# Reading a minibinder interface on chorismate mutase

How can a small protein cover a surface where oily side chains lie among charged ones? Burying nonpolar groups releases ordered water, but burying a polar group costs it its hydration, and a suitable partner must repay that cost. This was the problem posed by a largely helical site on bacterial chorismate mutase, the target of a 63-residue minibinder.

Target sequence: MSNAETGLTSQAALEELKRLRASIDNIDAALVHMLAERFKCTQKVGRLKAEHDLPPADPARERIQIERLRQLASDAHLDPDFAEKFLNFIVREVIRHHEAIAARTGIETIGDK

Starting binder sequence: SLMSKEERERLALLIAMLAFSLYLDLTGINPADVDPNSPEYQRFMKNAKDVAREMIDEMERQQ

Modelled complex:
Amino acid sequence: MSNAETGLTSQAALEELKRLRASIDNIDAALVHMLAERFKCTQKVGRLKAEHDLPPADPARERIQIERLRQLASDAHLDPDFAEKFLNFIVREVIRHHEAIAARTGIETIGDK
Amino acid sequence: SLMSKEERERLALLIAMLAFSLYLDLTGINPADVDPNSPEYQRFMKNAKDVAREMIDEMERQQ
Repeated sequence: MSNAETGLTSQAALEELKRLRASIDNIDAALVHMLAERFKCTQKVGRLKAEHDLPPADPARERIQIERLRQLASDAHLDPDFAEKFLNFIVREVIRHHEAIAARTGIETIGDK
Repeated sequence: SLMSKEERERLALLIAMLAFSLYLDLTGINPADVDPNSPEYQRFMKNAKDVAREMIDEMERQQ
């Protein structure tokens, strides 16, 4: 069925599919390169902070960056449900990270009581 | 489905990698300190890929 019907399918449709797949492949390559550069930049920032005894976290910057990401998603016309799930996941993980830090440091006062 | 299983998994991985990159930047964790074999990294990536698969599934249903 599908092999025989593929032979009956418009050649123009098959060619358009090939073009779209090539575009996706190019976008994926760009994304991987951008992620690699982003990780390298974050590494350099981390080294700079360590060399100058700067704190690793910056809560004011965190809030600003989350707001910026929401605006970027809106400006790019990213599907709102997609953007919501993606950003909510990241926010939940950031909160979990800070809660884990607080559990190690902030609760230690219990040891005096 | 509109995508092959392999295409769906590749997209889910890319979404998860982006989420992790943003997470590191927001938390200030240096990528050089990340151990990809650690339970914490494995947990994050598993959860991120699970969420990504849900997002991909939802987008395909709206087709």

All structures and binding effects described here were computed, and none was measured. Each design was made by swapping binder residues in the running best and was then compared with it.

## 1. Gly28 to Leu and Pro31 to His

Both positions lay in the loop between the binder's two helices. Gly28 grazed target Lys49 and Pro56, while Pro31 rested on target Phe39, Thr42 and Gln43. The predicted interaction suffered, so the starting design remained the running best.

Leu28 reached target Pro56 and Ala57, but His31 lost Thr42. Glycine permits unusual backbone angles and proline restricts them, so either swap may have disturbed the loop.

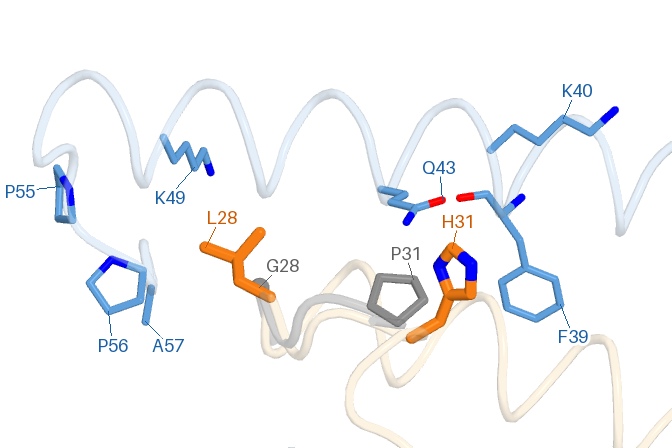
Gly28 to Leu and Pro31 to His near target Phe39, Gln43, Pro56 and Ala57, with old side chains gray, new ones orange and target residues blue. Dashes in these pictures mark polar contacts in a single prediction; the discussion ignores those that don't recur across predictions.

## 2. Gln62 to Lys

Near the end of the binder's second helix, Gln62 only brushed target Asp79 and Asp81. Introducing lysine raised the predicted affinity, and this design became the running best.

Lys62 lay against Asp79 and formed salt bridges with both aspartates. A flexible, positive side chain probably suited this acidic edge better than a neutral amide.

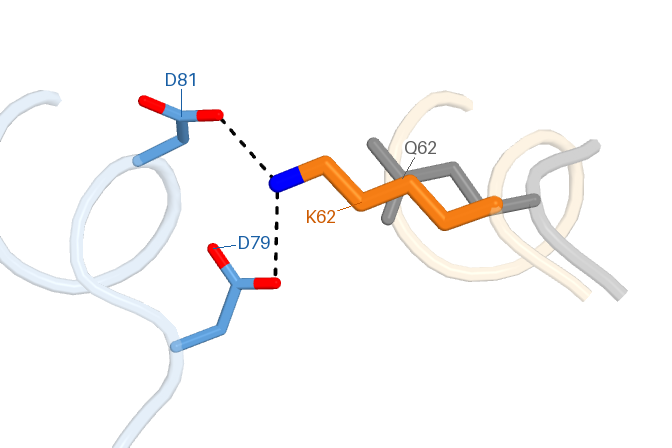
Gln62 to Lys beside target Asp79 and Asp81.

## 3. Asp25 to Gln and Phe44 to His

Asp25, in the binder's first helix, formed salt bridges with target Arg38 and Arg61. Phe44, in the second, contacted target Phe89 and Glu93. With both swaps, modelled binding weakened, and the pair was dropped.

Gln25 still touched Arg38 but had neither bridge. His44 kept its neighbors and added a hydrogen bond to Glu93. Lost charge pairing or a more polar ring beside Phe89 could each have been responsible.

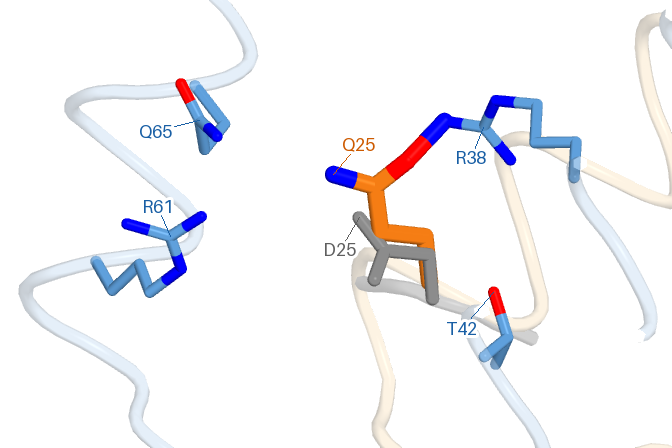
Asp25 to Gln among target Arg38, Thr42, Arg61 and Gln65.

## 4. Asn30 to His

Asn30, in the binder's loop, leaned on target Gln43. The prediction for histidine was unfavorable, and asparagine stayed.

His30 hydrogen-bonded to the backbone of Gln43 and also touched target Gly46. These added contacts did not explain the decline.

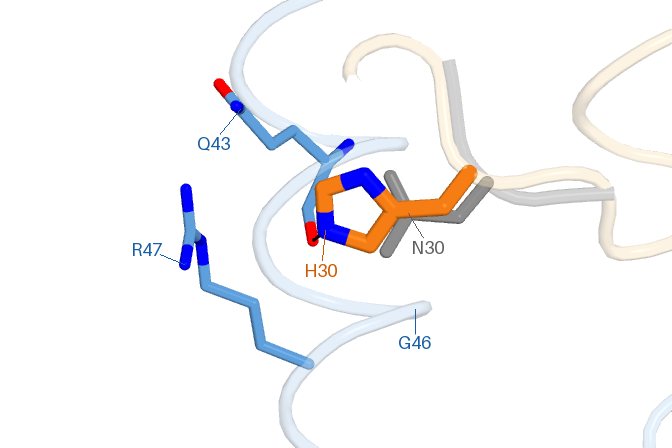
Asn30 to His near target Gln43, Gly46 and Arg47.

## 5. Ser21 to Asn

Ser21, in the first helix, hydrogen-bonded to target Arg38 and sat against Phe39. The swap left a weaker predicted binder and was discarded.

Asn21 kept those interactions and added packing and a backbone hydrogen bond with target Leu35. Perhaps the larger amide crowded the site, or its desolvation cost more than the new bond returned.

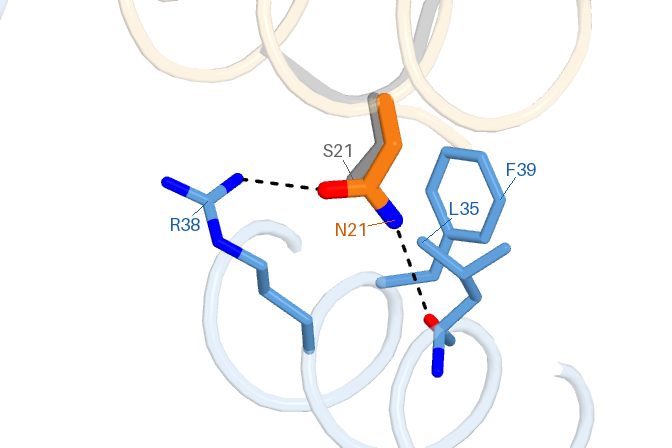
Ser21 to Asn beside target Leu35, Arg38 and Phe39.

## 6. Pro31 to Arg and Arg43 to Gly

The binder's Pro31 touched target Phe39, Thr42 and Gln43. Its Arg43, in the second helix, formed a salt bridge with target Glu93 while lying against the like-charged Arg96. The computed interaction suffered, and neither swap was kept.

Arg31 retained only Phe39, and Gly43 made no lasting contact. Lost packing, the missing bridge and glycine's poor helix propensity were all plausible causes.

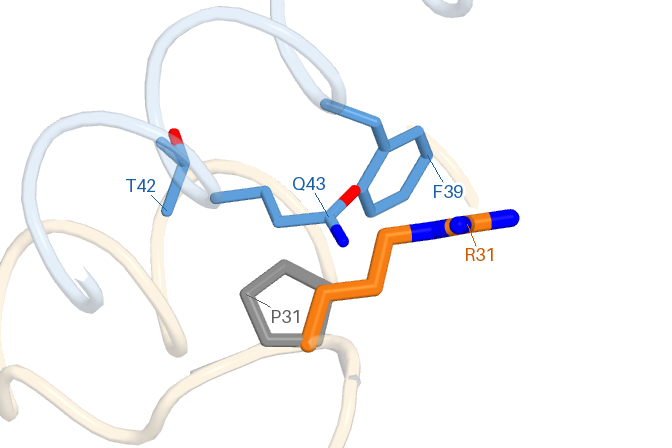
Pro31 to Arg near target Phe39, Thr42 and Gln43.

## 7. Leu18 to His and Phe20 to His

In the first helix, Leu18 met target Leu35 and Phe86, and Phe20 met target Phe39. Introducing both histidines lowered the predicted affinity, so the running best stood.

His18 lost Phe86, while His20 and the binder's unchanged Leu24 both lost Phe39. Polar rings probably matched these oily surfaces poorly, although their separate effects were unknown.

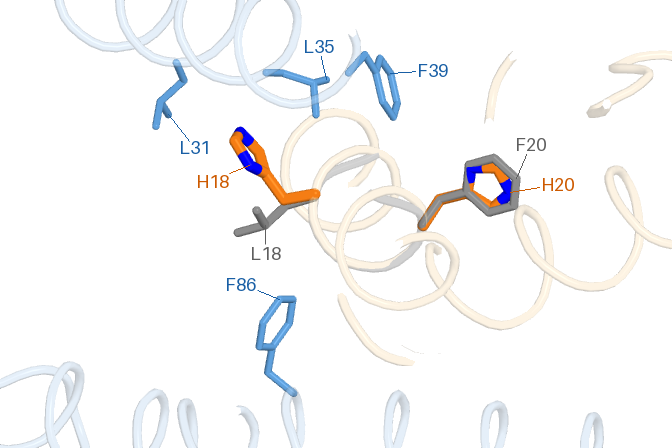
Leu18 to His and Phe20 to His near target Leu31, Leu35, Phe39 and Phe86.

## 8. Phe20 to Tyr

The binder's Phe20 lay against target Phe39. With tyrosine there, binding was expected to stay about the same, and the swap was not adopted.

Tyr20 preserved the contact, suggesting that the added hydroxyl was tolerated but offered little.

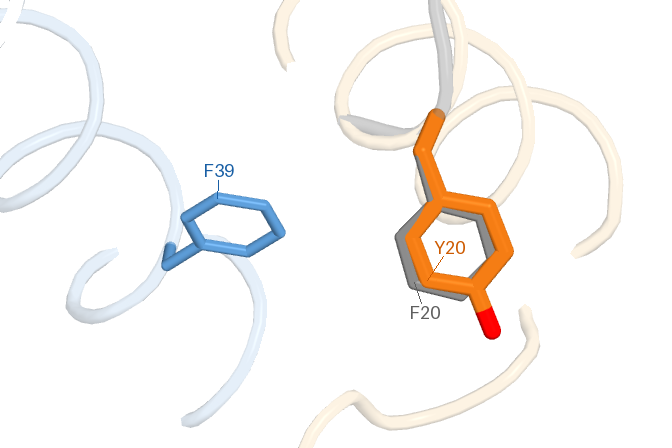
Phe20 to Tyr beside target Phe39.

## 9. Met17 to Leu

Met17, in the first helix, rested on target Leu35. Leucine had essentially no predicted effect, so methionine remained.

Leu17 only skimmed target Leu35 and Phe39. Close packing at this position apparently mattered little.

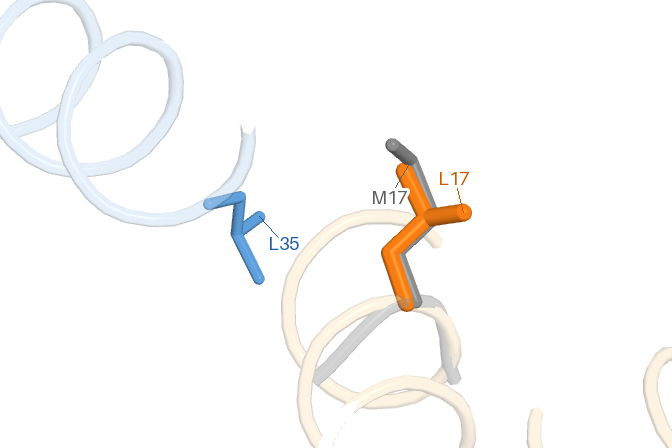
Met17 to Leu beside target Leu35.

## 10. Thr27 to Val and Glu58 to Ile

Thr27 ended the binder's first helix against target Val94 and His97. Glu58, in the second helix, formed a salt bridge with target Lys85. Together the swaps gave a stronger predicted binder, which became the running best.

Val27 kept the same neighbors, while Ile58 gave up the bridge and touched target Asp81. Elsewhere, binder Tyr23 gained a hydrogen bond to His97, and other packing shifted. Replacing a hydroxyl with a methyl may have suited Val94, and removing a negative charge near Asp81 may have eased repulsion. Neither swap was tested alone.

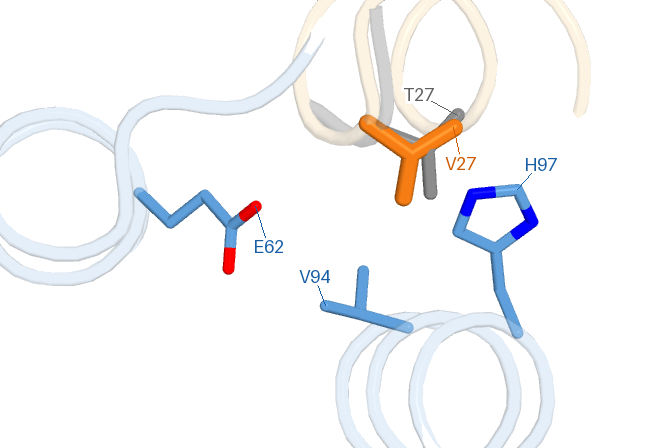
Thr27 to Val near target Glu62, Val94 and His97.

## 11. Leu22 to Tyr and Leu26 to Ile

In the first helix, Leu22 contacted target Arg38, Leu69, Phe86 and Ile90, and Leu26 contacted target Glu62, Gln65, Ile66 and Val94. The modelled interaction was largely unaffected, and both leucines stayed.

Tyr22 lost Phe86 and Ile90, and Ile26 lost Ile66. Binder Asp25 traded its bridge to Arg61 for a hydrogen bond to Gln65 and packing on Arg38. These changes may have offset one another.

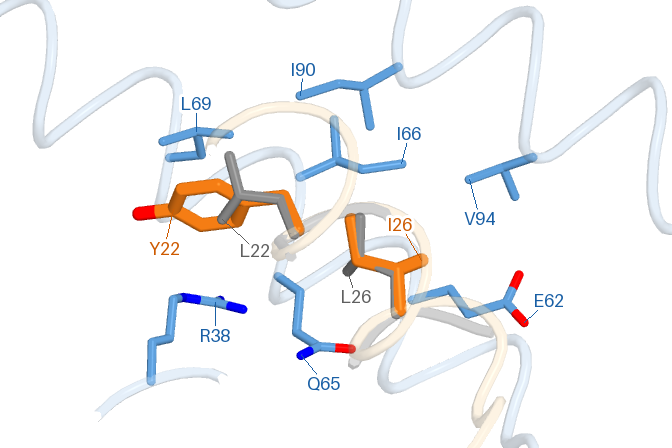
Leu22 to Tyr and Leu26 to Ile among target Arg38, Gln65, Ile66, Leu69, Ile90 and Val94.

## 12. Ile15 to Glu

Ile15, in the first helix, sat on target Phe86. Introducing glutamate reduced the computed affinity, and the swap was dropped.

Glu15 touched target Phe82 instead, and binder Leu22 lost contact with target Arg38. The carboxylate probably paid a desolvation cost among aromatic rings that offered no countercharge.

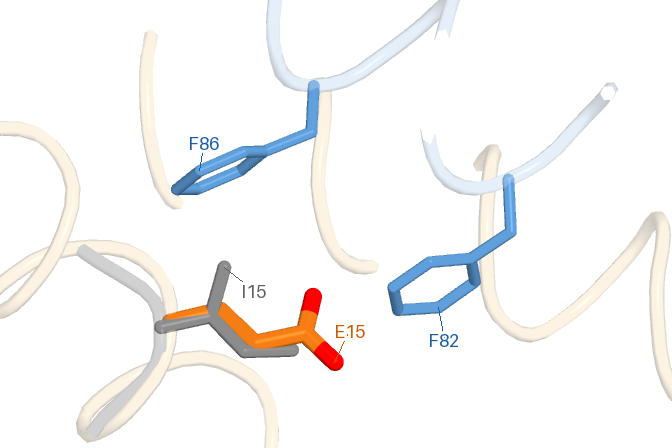
Ile15 to Glu beside target Phe82 and Phe86.

## 13. Phe20 to Leu

The binder's Phe20 still rested on target Phe39. With leucine in its place, binding was predicted to improve, giving a new running best.

Leu20 kept that contact, and binder Asp25 added packing against target Arg38. Since tyrosine had changed little, a smaller nonpolar side chain may simply have fitted better than an aromatic ring, though the contacts did not settle this.

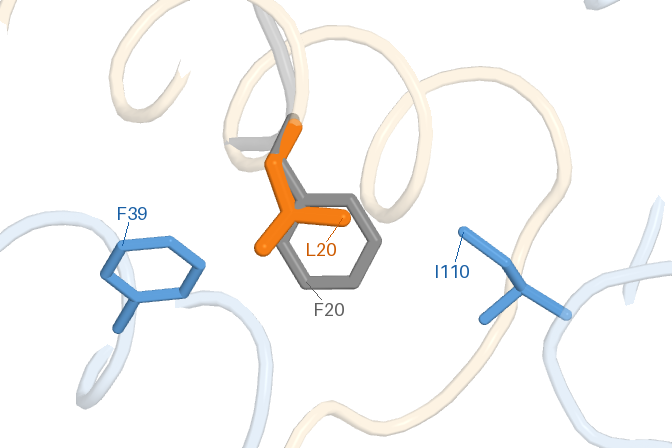
Phe20 to Leu near target Phe39 and Ile110.

## 14. Val27 to Lys

The binder's Val27 nestled against target Val94 and His97. The prediction for lysine was strongly unfavorable, and valine stayed.

Lys27 kept both neighbors and formed a salt bridge with target Glu62, while binder Gly28 gained a backbone hydrogen bond to target Pro56. However, binder Tyr23 lost its hydrogen bond to His97, Ile29 lost its packing there, and Leu26 left Val94. The long, charged side chain seemed to disrupt a whole cluster of contacts.

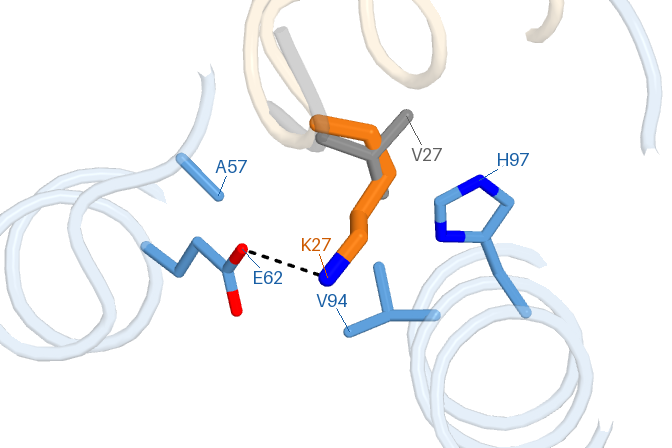
Val27 to Lys among target Ala57, Glu62, Val94 and His97.

## 15. Phe44 to Glu

The binder's Phe44 lay against target Phe89, Glu93 and Ile110. Glutamate left a much weaker predicted binder and was discarded.

Glu44 formed a salt bridge with target Arg96, but lost the ring's packing and came close to the negative Glu93. Binder Met17, Leu20 and Leu24 also lost target Phe39. Repulsion and lost nonpolar contact probably outweighed the bridge.

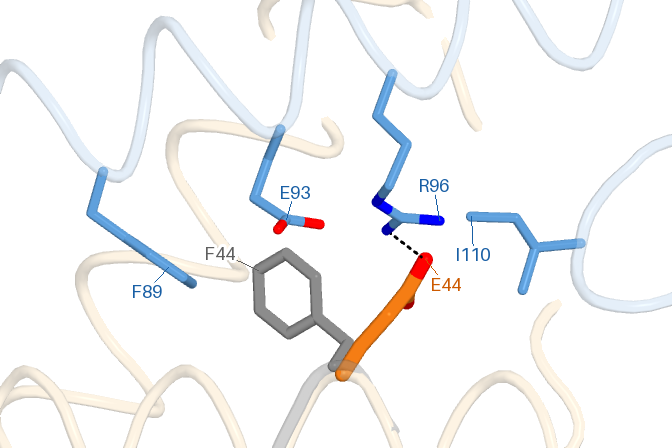
Phe44 to Glu among target Phe89, Glu93, Arg96 and Ile110.

## 16. Ala48 to Trp

Ala48, in the second helix, faced target Phe89. With tryptophan, the computed interaction suffered badly, and alanine was retained.

Trp48 reached target Phe86 and Ile90 as well, but binder Ala19 lost Phe89, and binder Arg43 lost Glu93 and Arg96. The bulky indole probably acted as a wedge where a methyl group had fitted.

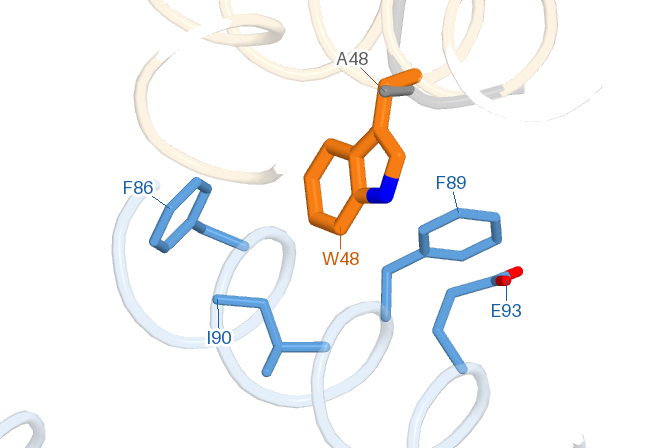
Ala48 to Trp near target Phe86, Phe89, Ile90 and Glu93.

## The best design and what the target wanted

Design 13 was the best overall, carrying Phe20 to Leu, Thr27 to Val, Glu58 to Ile and Gln62 to Lys. Its predicted binding was far better than that of the starting design, and its interface was modelled with confidence.

Final binder sequence: SLMSKEERERLALLIAMLALSLYLDLVGINPADVDPNSPEYQRFMKNAKDVAREMIDIMERKQ

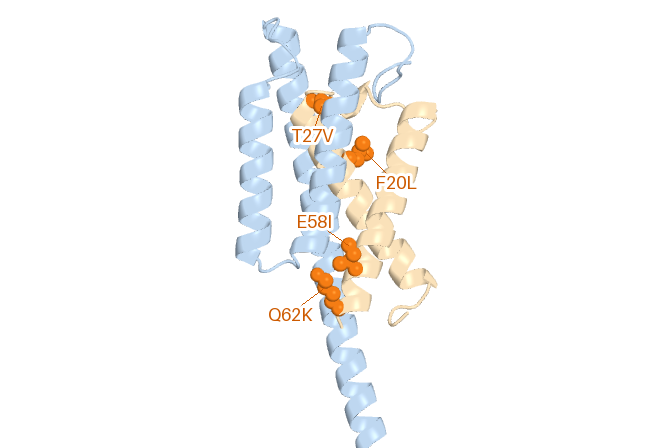
The final complex, with the target pale blue, the binder pale orange and the side chains that differ from the start as orange spheres.

The predictions favored nonpolar side chains of the right size across the center of the site: binder Ile15 and Leu18 on target Phe86, Leu20 on Phe39, Val27 on Val94 and His97, and Phe44 on Phe89. They favored small residues at binder Ser21, which hydrogen-bonded to target Arg38, and at Ala48, which faced Phe89.

Charge was favored where it met a partner without disturbing the packing, most clearly with binder Lys62 beside target Asp79 and Asp81. Binder Asp25 and Arg43 kept their bridges to target Arg38 and Arg61 and to Glu93, respectively, although the evidence for them, as for Leu18 and Ile58, came only from paired swaps.

The predictions disfavored the charges tried at binder positions 15, 27 and 44, extra bulk at 21 and 48, and every design that altered the loop. An added salt bridge or hydrogen bond was no guarantee of better predicted binding, especially when neighboring residues lost their contacts.